Client: The site offers exposed strand backbone and nonpolar side chains, with charged residues around them. How can a binder cover the greasy parts while satisfying the polar ones?

Consultant: That is the problem posed by this PqqD family protein from Eubacteriales, here facing a 79-residue minibinder. All structures and outcomes are computed predictions, with no experiment to confirm them.

Client: The target sequence is: MRTNKDFVKRNIGGENILVAVGDASQIFNGMISLNTVASFIWDNVDECGDVDKLVKRVLETFEIDEETARKDVEGFTGEFMQLGMIIEN

The starting binder is: GLSKNLLLSVIAEVAPEVKEIRIEDASFIIFELPSPESMLEIIEKLVEKAKEEENEEVREMYKKMYKEMLDLYKEIYLN

Predicted starting complex, target first:
Amino acid sequence: MRTNKDFVKRNIGGENILVAVGDASQIFNGMISLNTVASFIWDNVDECGDVDKLVKRVLETFEIDEETARKDVEGFTGEFMQLGMIIEN
Amino acid sequence: GLSKNLLLSVIAEVAPEVKEIRIEDASFIIFELPSPESMLEIIEKLVEKAKEEENEEVREMYKKMYKEMLDLYKEIYLN
């Protein structure tokens, strides 16, 4: 899996905002506010490439159990894929 | 984690028509994209808040915010 490069993330006043630019802006007309964990997952998608590596990296960074980390990673990546923000290889 | 935000309070003040469209669990929220005009009004308000703010740290935050919002405006509406 990899991030769609037509989406850009900015930190504005402590808020992590994801928005479509370029061609994606024609089909997605919204802004997405990400919490800290979601923003971290976004930043690590390209390097990790899969759910298992993302879960491991989340566990190394946040004080949460493996079940919660896996649920969060699977939920976020699944929704991001449905919205077109994350692309399967 | 989404309760405190200077940006969201400015948006609510000057562009109340910008609504939350979809709330997924506590992880992310989807908002309606402001019109180009509303985005410029938000930027102008951030500039005003920076000029009015006496606390140096908060003033610098407003300055960073309007600069980032202007860059975003260019990426969304001018490309």

What does S27L do, in the binder's second strand?

Consultant: Predicted affinity is essentially unchanged. Leucine keeps serine's backbone hydrogen bond to the target's Asn35 and adds contact with Val37, Ala38 and Asp72, while the binder's Phe31 loses contact with the target's Ser33. The extra packing brings no net benefit, so Ser27 stays.

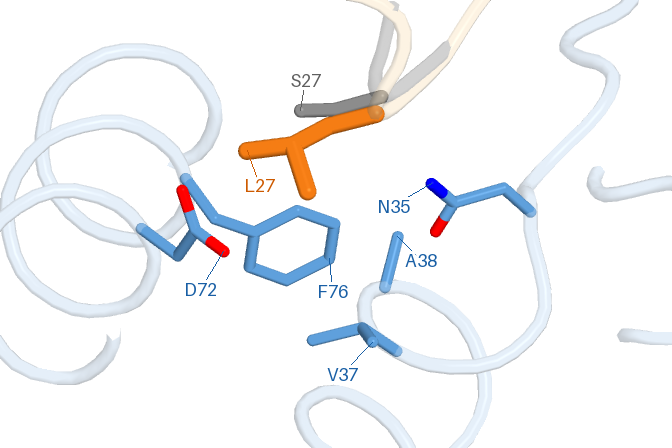
S27L beside target Asn35, Val37, Ala38, Asp72 and Phe76, with the old side chain gray, the new one orange and the target's residues blue. Here and below, any dashes link polar atoms that lie close in one sampled model; the description keeps to bonds found in a majority of the models.

Client: And E32R, further along that strand?

Consultant: It ranks worse than the start. The glutamate has no stable contact with the target, and arginine only grazes the target's Asn29 and Gly30. The charge reversal finds no acidic partner, though the contacts don't really explain the decline.

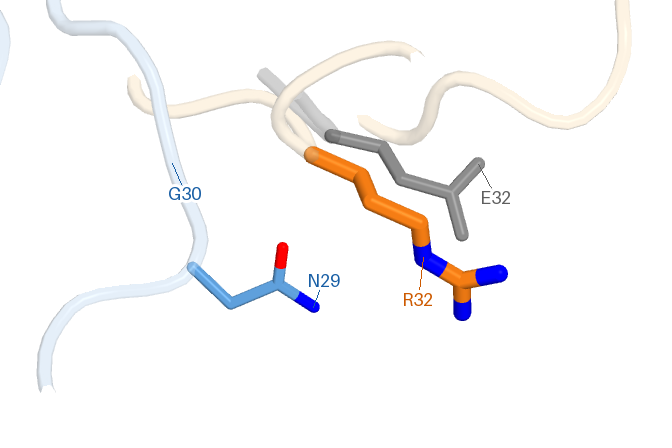
E32R with target Asn29 and Gly30.

Client: What about A26V, in the loop before the strand?

Consultant: The modelled interaction gets weaker. Ala26 makes a backbone hydrogen bond to the target's Asn35, which valine merely brushes, and the binder's Ile30 loses contact with the target's Ile32. A branched side chain may distort the entry into the strand.

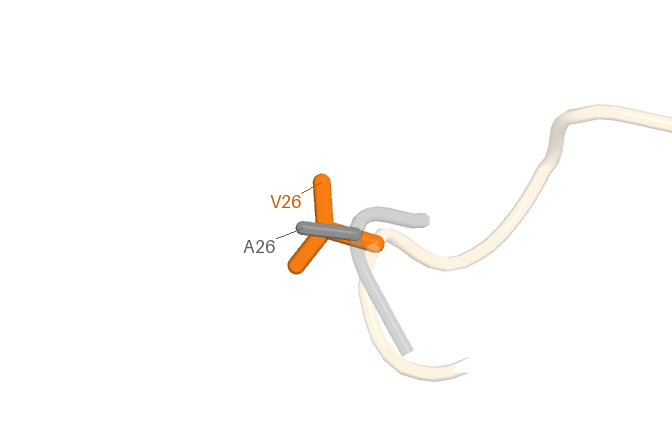
A26V, with no target residue near enough to be drawn.

Client: How does F28E fare, in the second strand?

Consultant: It scores far below the start. The binder's Phe28 rests against the target's Ile32, Leu34, Glu79 and Phe80, whereas with glutamate the model cannot place the binder reliably. Swapping an aromatic ring for a carboxylate probably strands a charge in a largely nonpolar pocket, next to another acid.

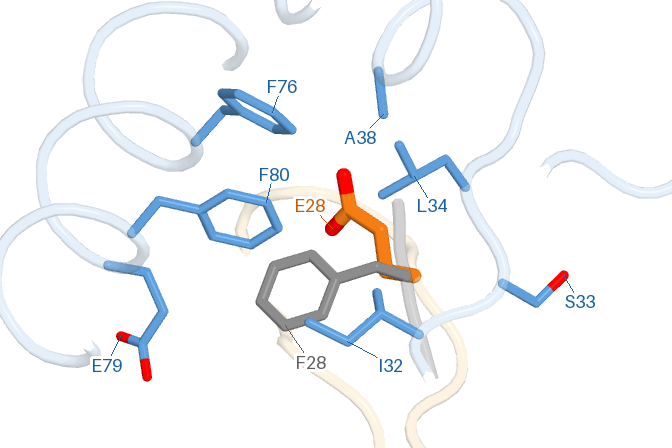
F28E among target Ile32, Ser33, Leu34, Ala38, Phe76, Glu79 and Phe80.

Client: What happens with N5H, in the binder's first loop?

Consultant: Predicted affinity is higher. Asparagine hardly reaches the target's Glu15, but histidine hydrogen-bonds to it, and the binder's Leu7 now leans on it too. The longer side chain plausibly puts a donor within reach of the carboxylate. This becomes the best design so far, and later designs keep His5.

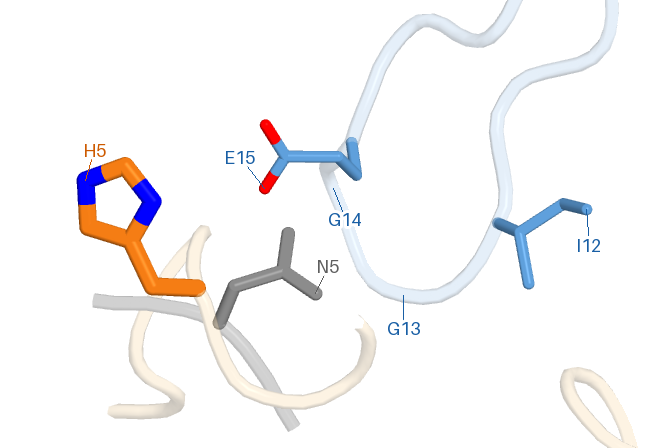
N5H near target Ile12, Gly13, Gly14 and Glu15.

Client: And S3A, in the same loop?

Consultant: It ranks far worse than the N5H design. Ser3 has no lasting contact with the target, yet the alanine version has no dependable docked position. The contacts offer no explanation, although the hydroxyl might help shape the binder's own loop.

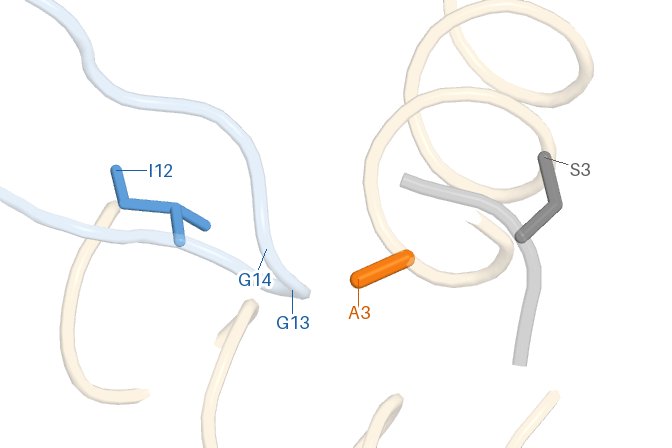
S3A laid onto the earlier design's pose, with target Ile12, Gly13 and Gly14.

Client: What does L33M do, just past the second strand?

Consultant: It scores level with the best design so far. Leucine touches the target's Asn29 and Gly30, and methionine also reaches Val19 and Met31. Either nonpolar side chain seems adequate, and Leu33 remains.

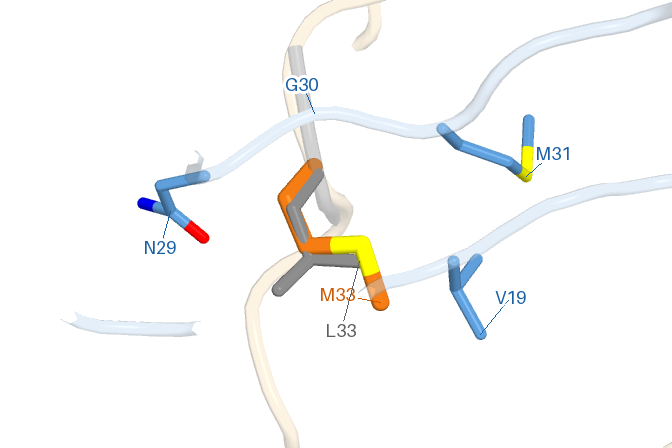
L33M with target Val19, Asn29, Gly30 and Met31.

Client: What about M65R, in the binder's third helix?

Consultant: That is a far poorer predicted binder. Met65 lies against the target's Ile12 and Gly13, while arginine leaves the complex without a reliable arrangement. A bulky, charged group probably fits badly on this small nonpolar patch.

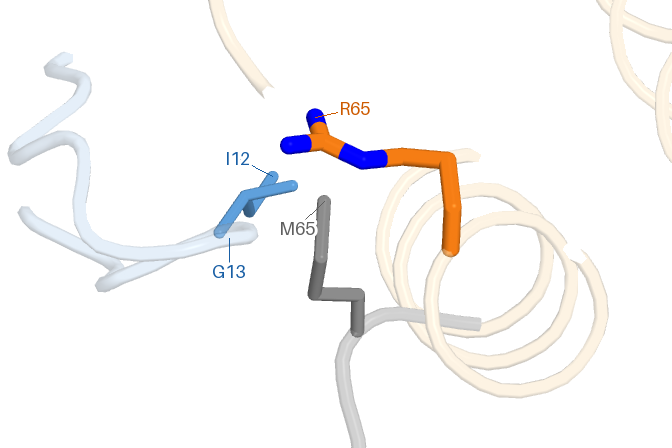
M65R beside target Ile12 and Gly13.

Client: And K19R, in the first strand?

Consultant: The ranking holds steady. Neither side chain keeps up a contact with the target, and both carry the same charge. The binder's His5 packs more against the target's Glu15, to no net effect, so Lys19 stays.

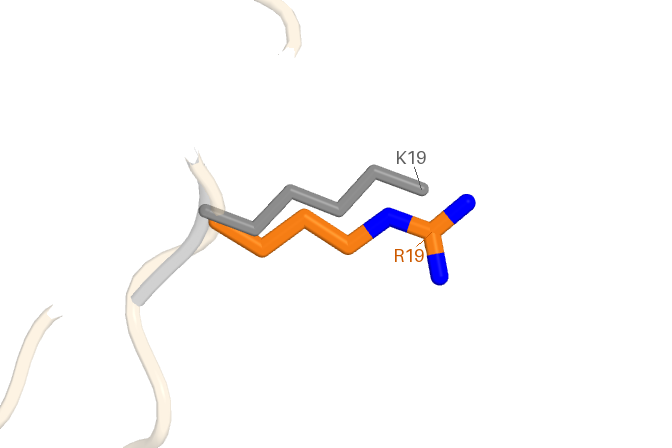
K19R, with no target residue within drawing range.

Client: Back in the third helix, how does M65E do?

Consultant: Predicted affinity is far lower. Methionine's fit against the target's Ile12 and Gly13 again gives way to an uncertain placement. Since both charges fare badly, the sign is unlikely to be the issue.

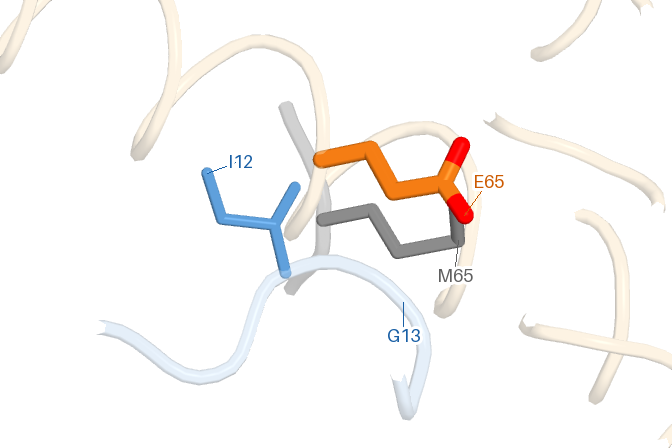
M65E beside target Ile12 and Gly13.

Client: And the neutral M65Q?

Consultant: It also scores far below the best design so far. Glutamine still touches the target's Gly13 but loses Ile12, which the binder's Leu72 now contacts. All three replacements are more polar than methionine, suggesting that this position needs nonpolar character.

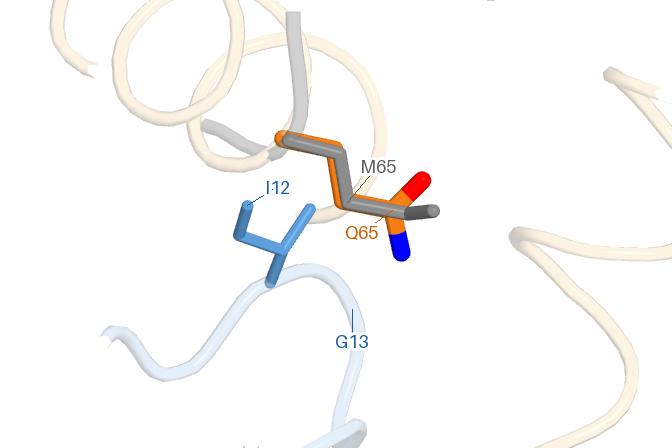
M65Q beside target Ile12 and Gly13.

Client: What about L7I, in the first helix?

Consultant: The modelled interaction weakens. Leucine spans the target's Ile12, Glu15 and Ile17, whereas isoleucine misses Ile17. The two are similarly greasy, so shape is the likely cause, with isoleucine branching nearer the backbone.

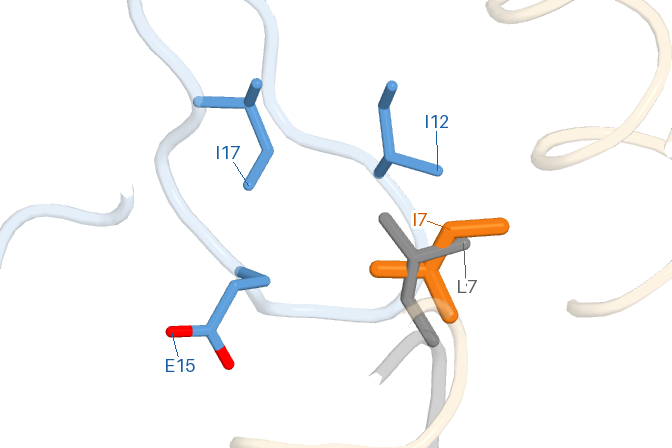
L7I with target Ile12, Glu15 and Ile17.

Client: How about I30V, in the second strand?

Consultant: Predicted affinity stays about the same. Both side chains touch the target's Phe28 and Ile32, and both suit a strand, so the extra carbon appears dispensable. Ile30 is retained.

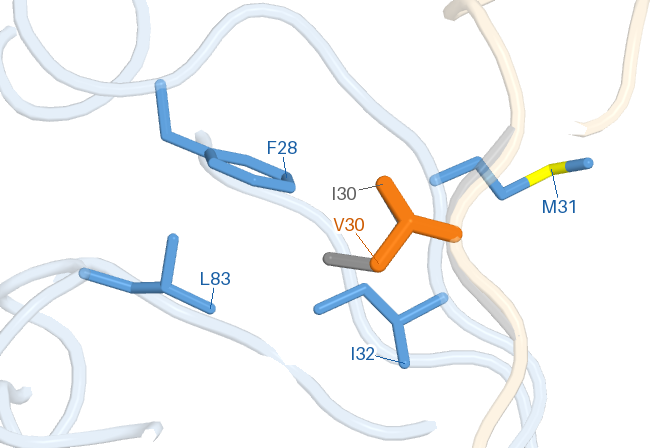
I30V among target Phe28, Met31, Ile32 and Leu83.

Client: And L72V, in the third helix?

Consultant: It ranks far worse than the best design so far. Leucine sits on the target's Val19, while valine only skims Arg10, Ile12 and Val19. The salt bridge from the binder's Arg22 to the target's Glu79 also disappears. In this arrangement, valine seems too short to fill the gap.

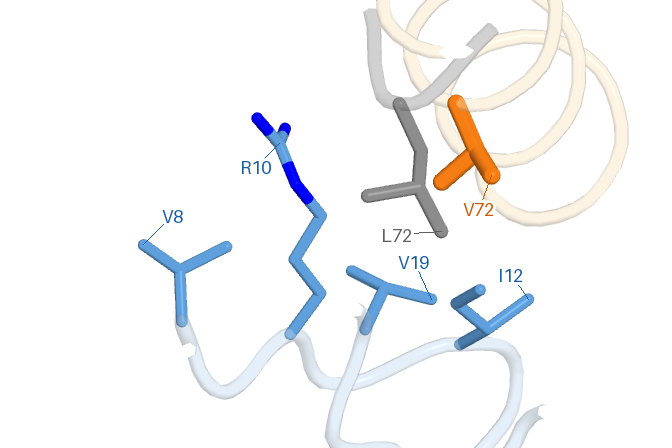
L72V with target Val8, Arg10, Ile12 and Val19.

Client: What does D25G do, in the loop between the strands?

Consultant: It gives a better predicted binder. Aspartate has no consistent target contact, but glycine's backbone hydrogen-bonds to the target's Asn35 and Asp72. The binder's Glu24 leaves the like-charged Glu79 for a salt bridge with the target's Lys71, though binder Arg22 loses its salt bridge and Ala26 its hydrogen bond. Removing a charge and freeing the backbone probably lets the loop settle by Asp72. The best design so far is now N5H+D25G.

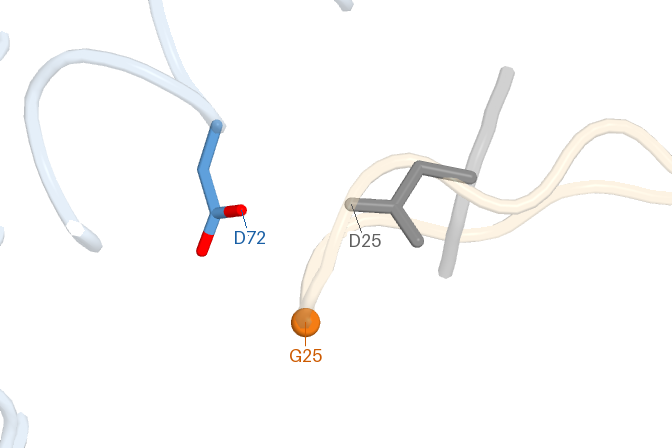
D25G with target Asp72, the old binder laid onto the new pose.

Client: What about F31L, in the second strand?

Consultant: It scores far below N5H+D25G. The backbone hydrogen bond to the target's Met31 survives, but the binder loses Ile11's contact with Met31, Glu24's salt bridge and Gly25's bond to Asn35. Such scattered losses suggest that the ring helps hold the binder in position.

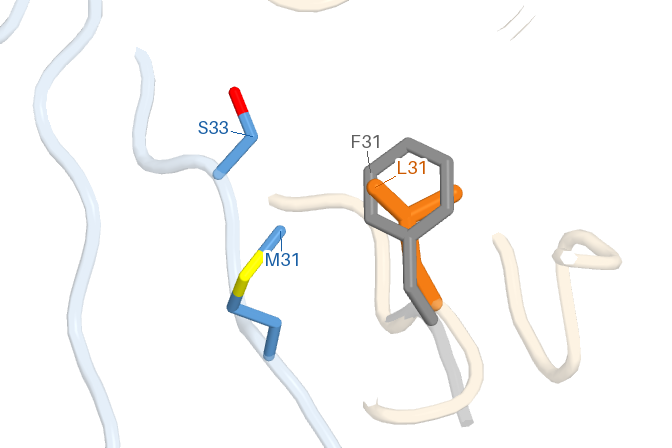
F31L with target Met31 and Ser33.

Client: And L72V, with Gly25 now in place?

Consultant: Predicted affinity is far higher, and the mutation is kept. Here leucine contacts only the target's Ile12, whereas valine nestles against Arg10, Ile12 and Val19. The binder's Met39 and Met69 also reach the target's Met31, although Glu24's salt bridge goes. The two L72V designs differ only by D25G, so the altered loop presumably seats the binder in a way that suits the shorter side chain.

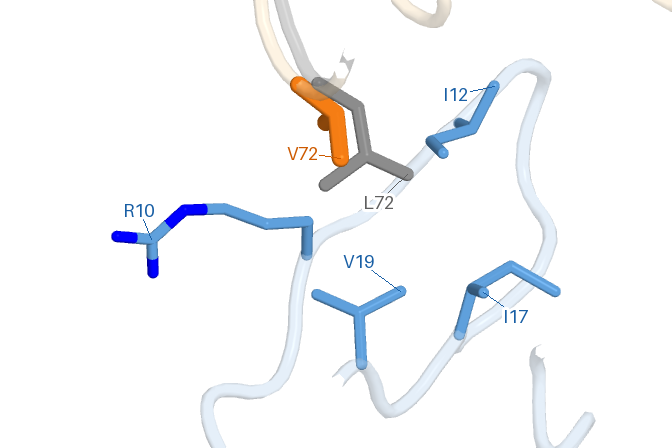
L72V with target Arg10, Ile12, Ile17 and Val19.

Client: Which design is best overall?

Consultant: N5H+D25G+L72V ranks far better than the start and has a confidently predicted interface. Its sequence is: GLSKHLLLSVIAEVAPEVKEIRIEGASFIIFELPSPESMLEIIEKLVEKAKEEENEEVREMYKKMYKEMLDVYKEIYLN

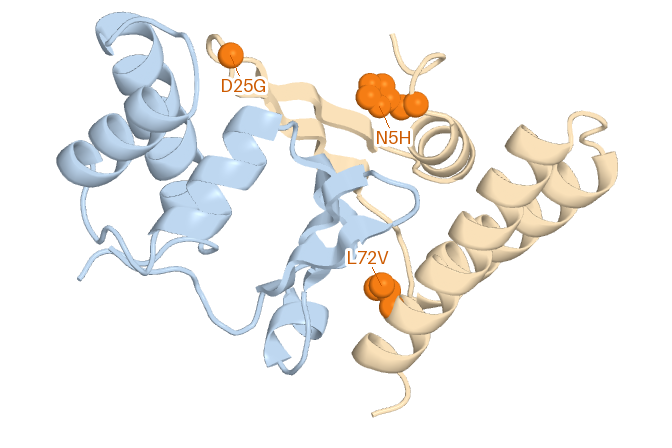
The whole final complex, with the target pale blue, the binder pale orange and side chains that differ from the start as orange spheres.

Client: So what does this target want from a binder?

Consultant: The predictions favor a strand whose backbone, at binder positions 27, 29 and 31, pairs with the target's Asn35, Ser33 and Met31. They favor keeping phenylalanine at 28, for the pocket of target Ile32, Leu34, Phe76 and Phe80, and also at 31. Before the strand, small Gly25 and Ala26 suit the approach to the target's Asp72.

Around the target's Ile12, they favor nonpolar side chains of the right shape: Leu7, Met65 and, when Gly25 is present, Val72. At the rim, binder His5 supplies a hydrogen bond to the target's Glu15, and Glu75 pairs with its Arg10.

They disfavor an acid at 28, polar residues at 65, branching near the backbone at 7 or 26, arginine at 32 and alanine in place of Ser3. Added contact at 27 or 33 brings no predicted gain, and the preferred size at 72 depends on the rest of the binder.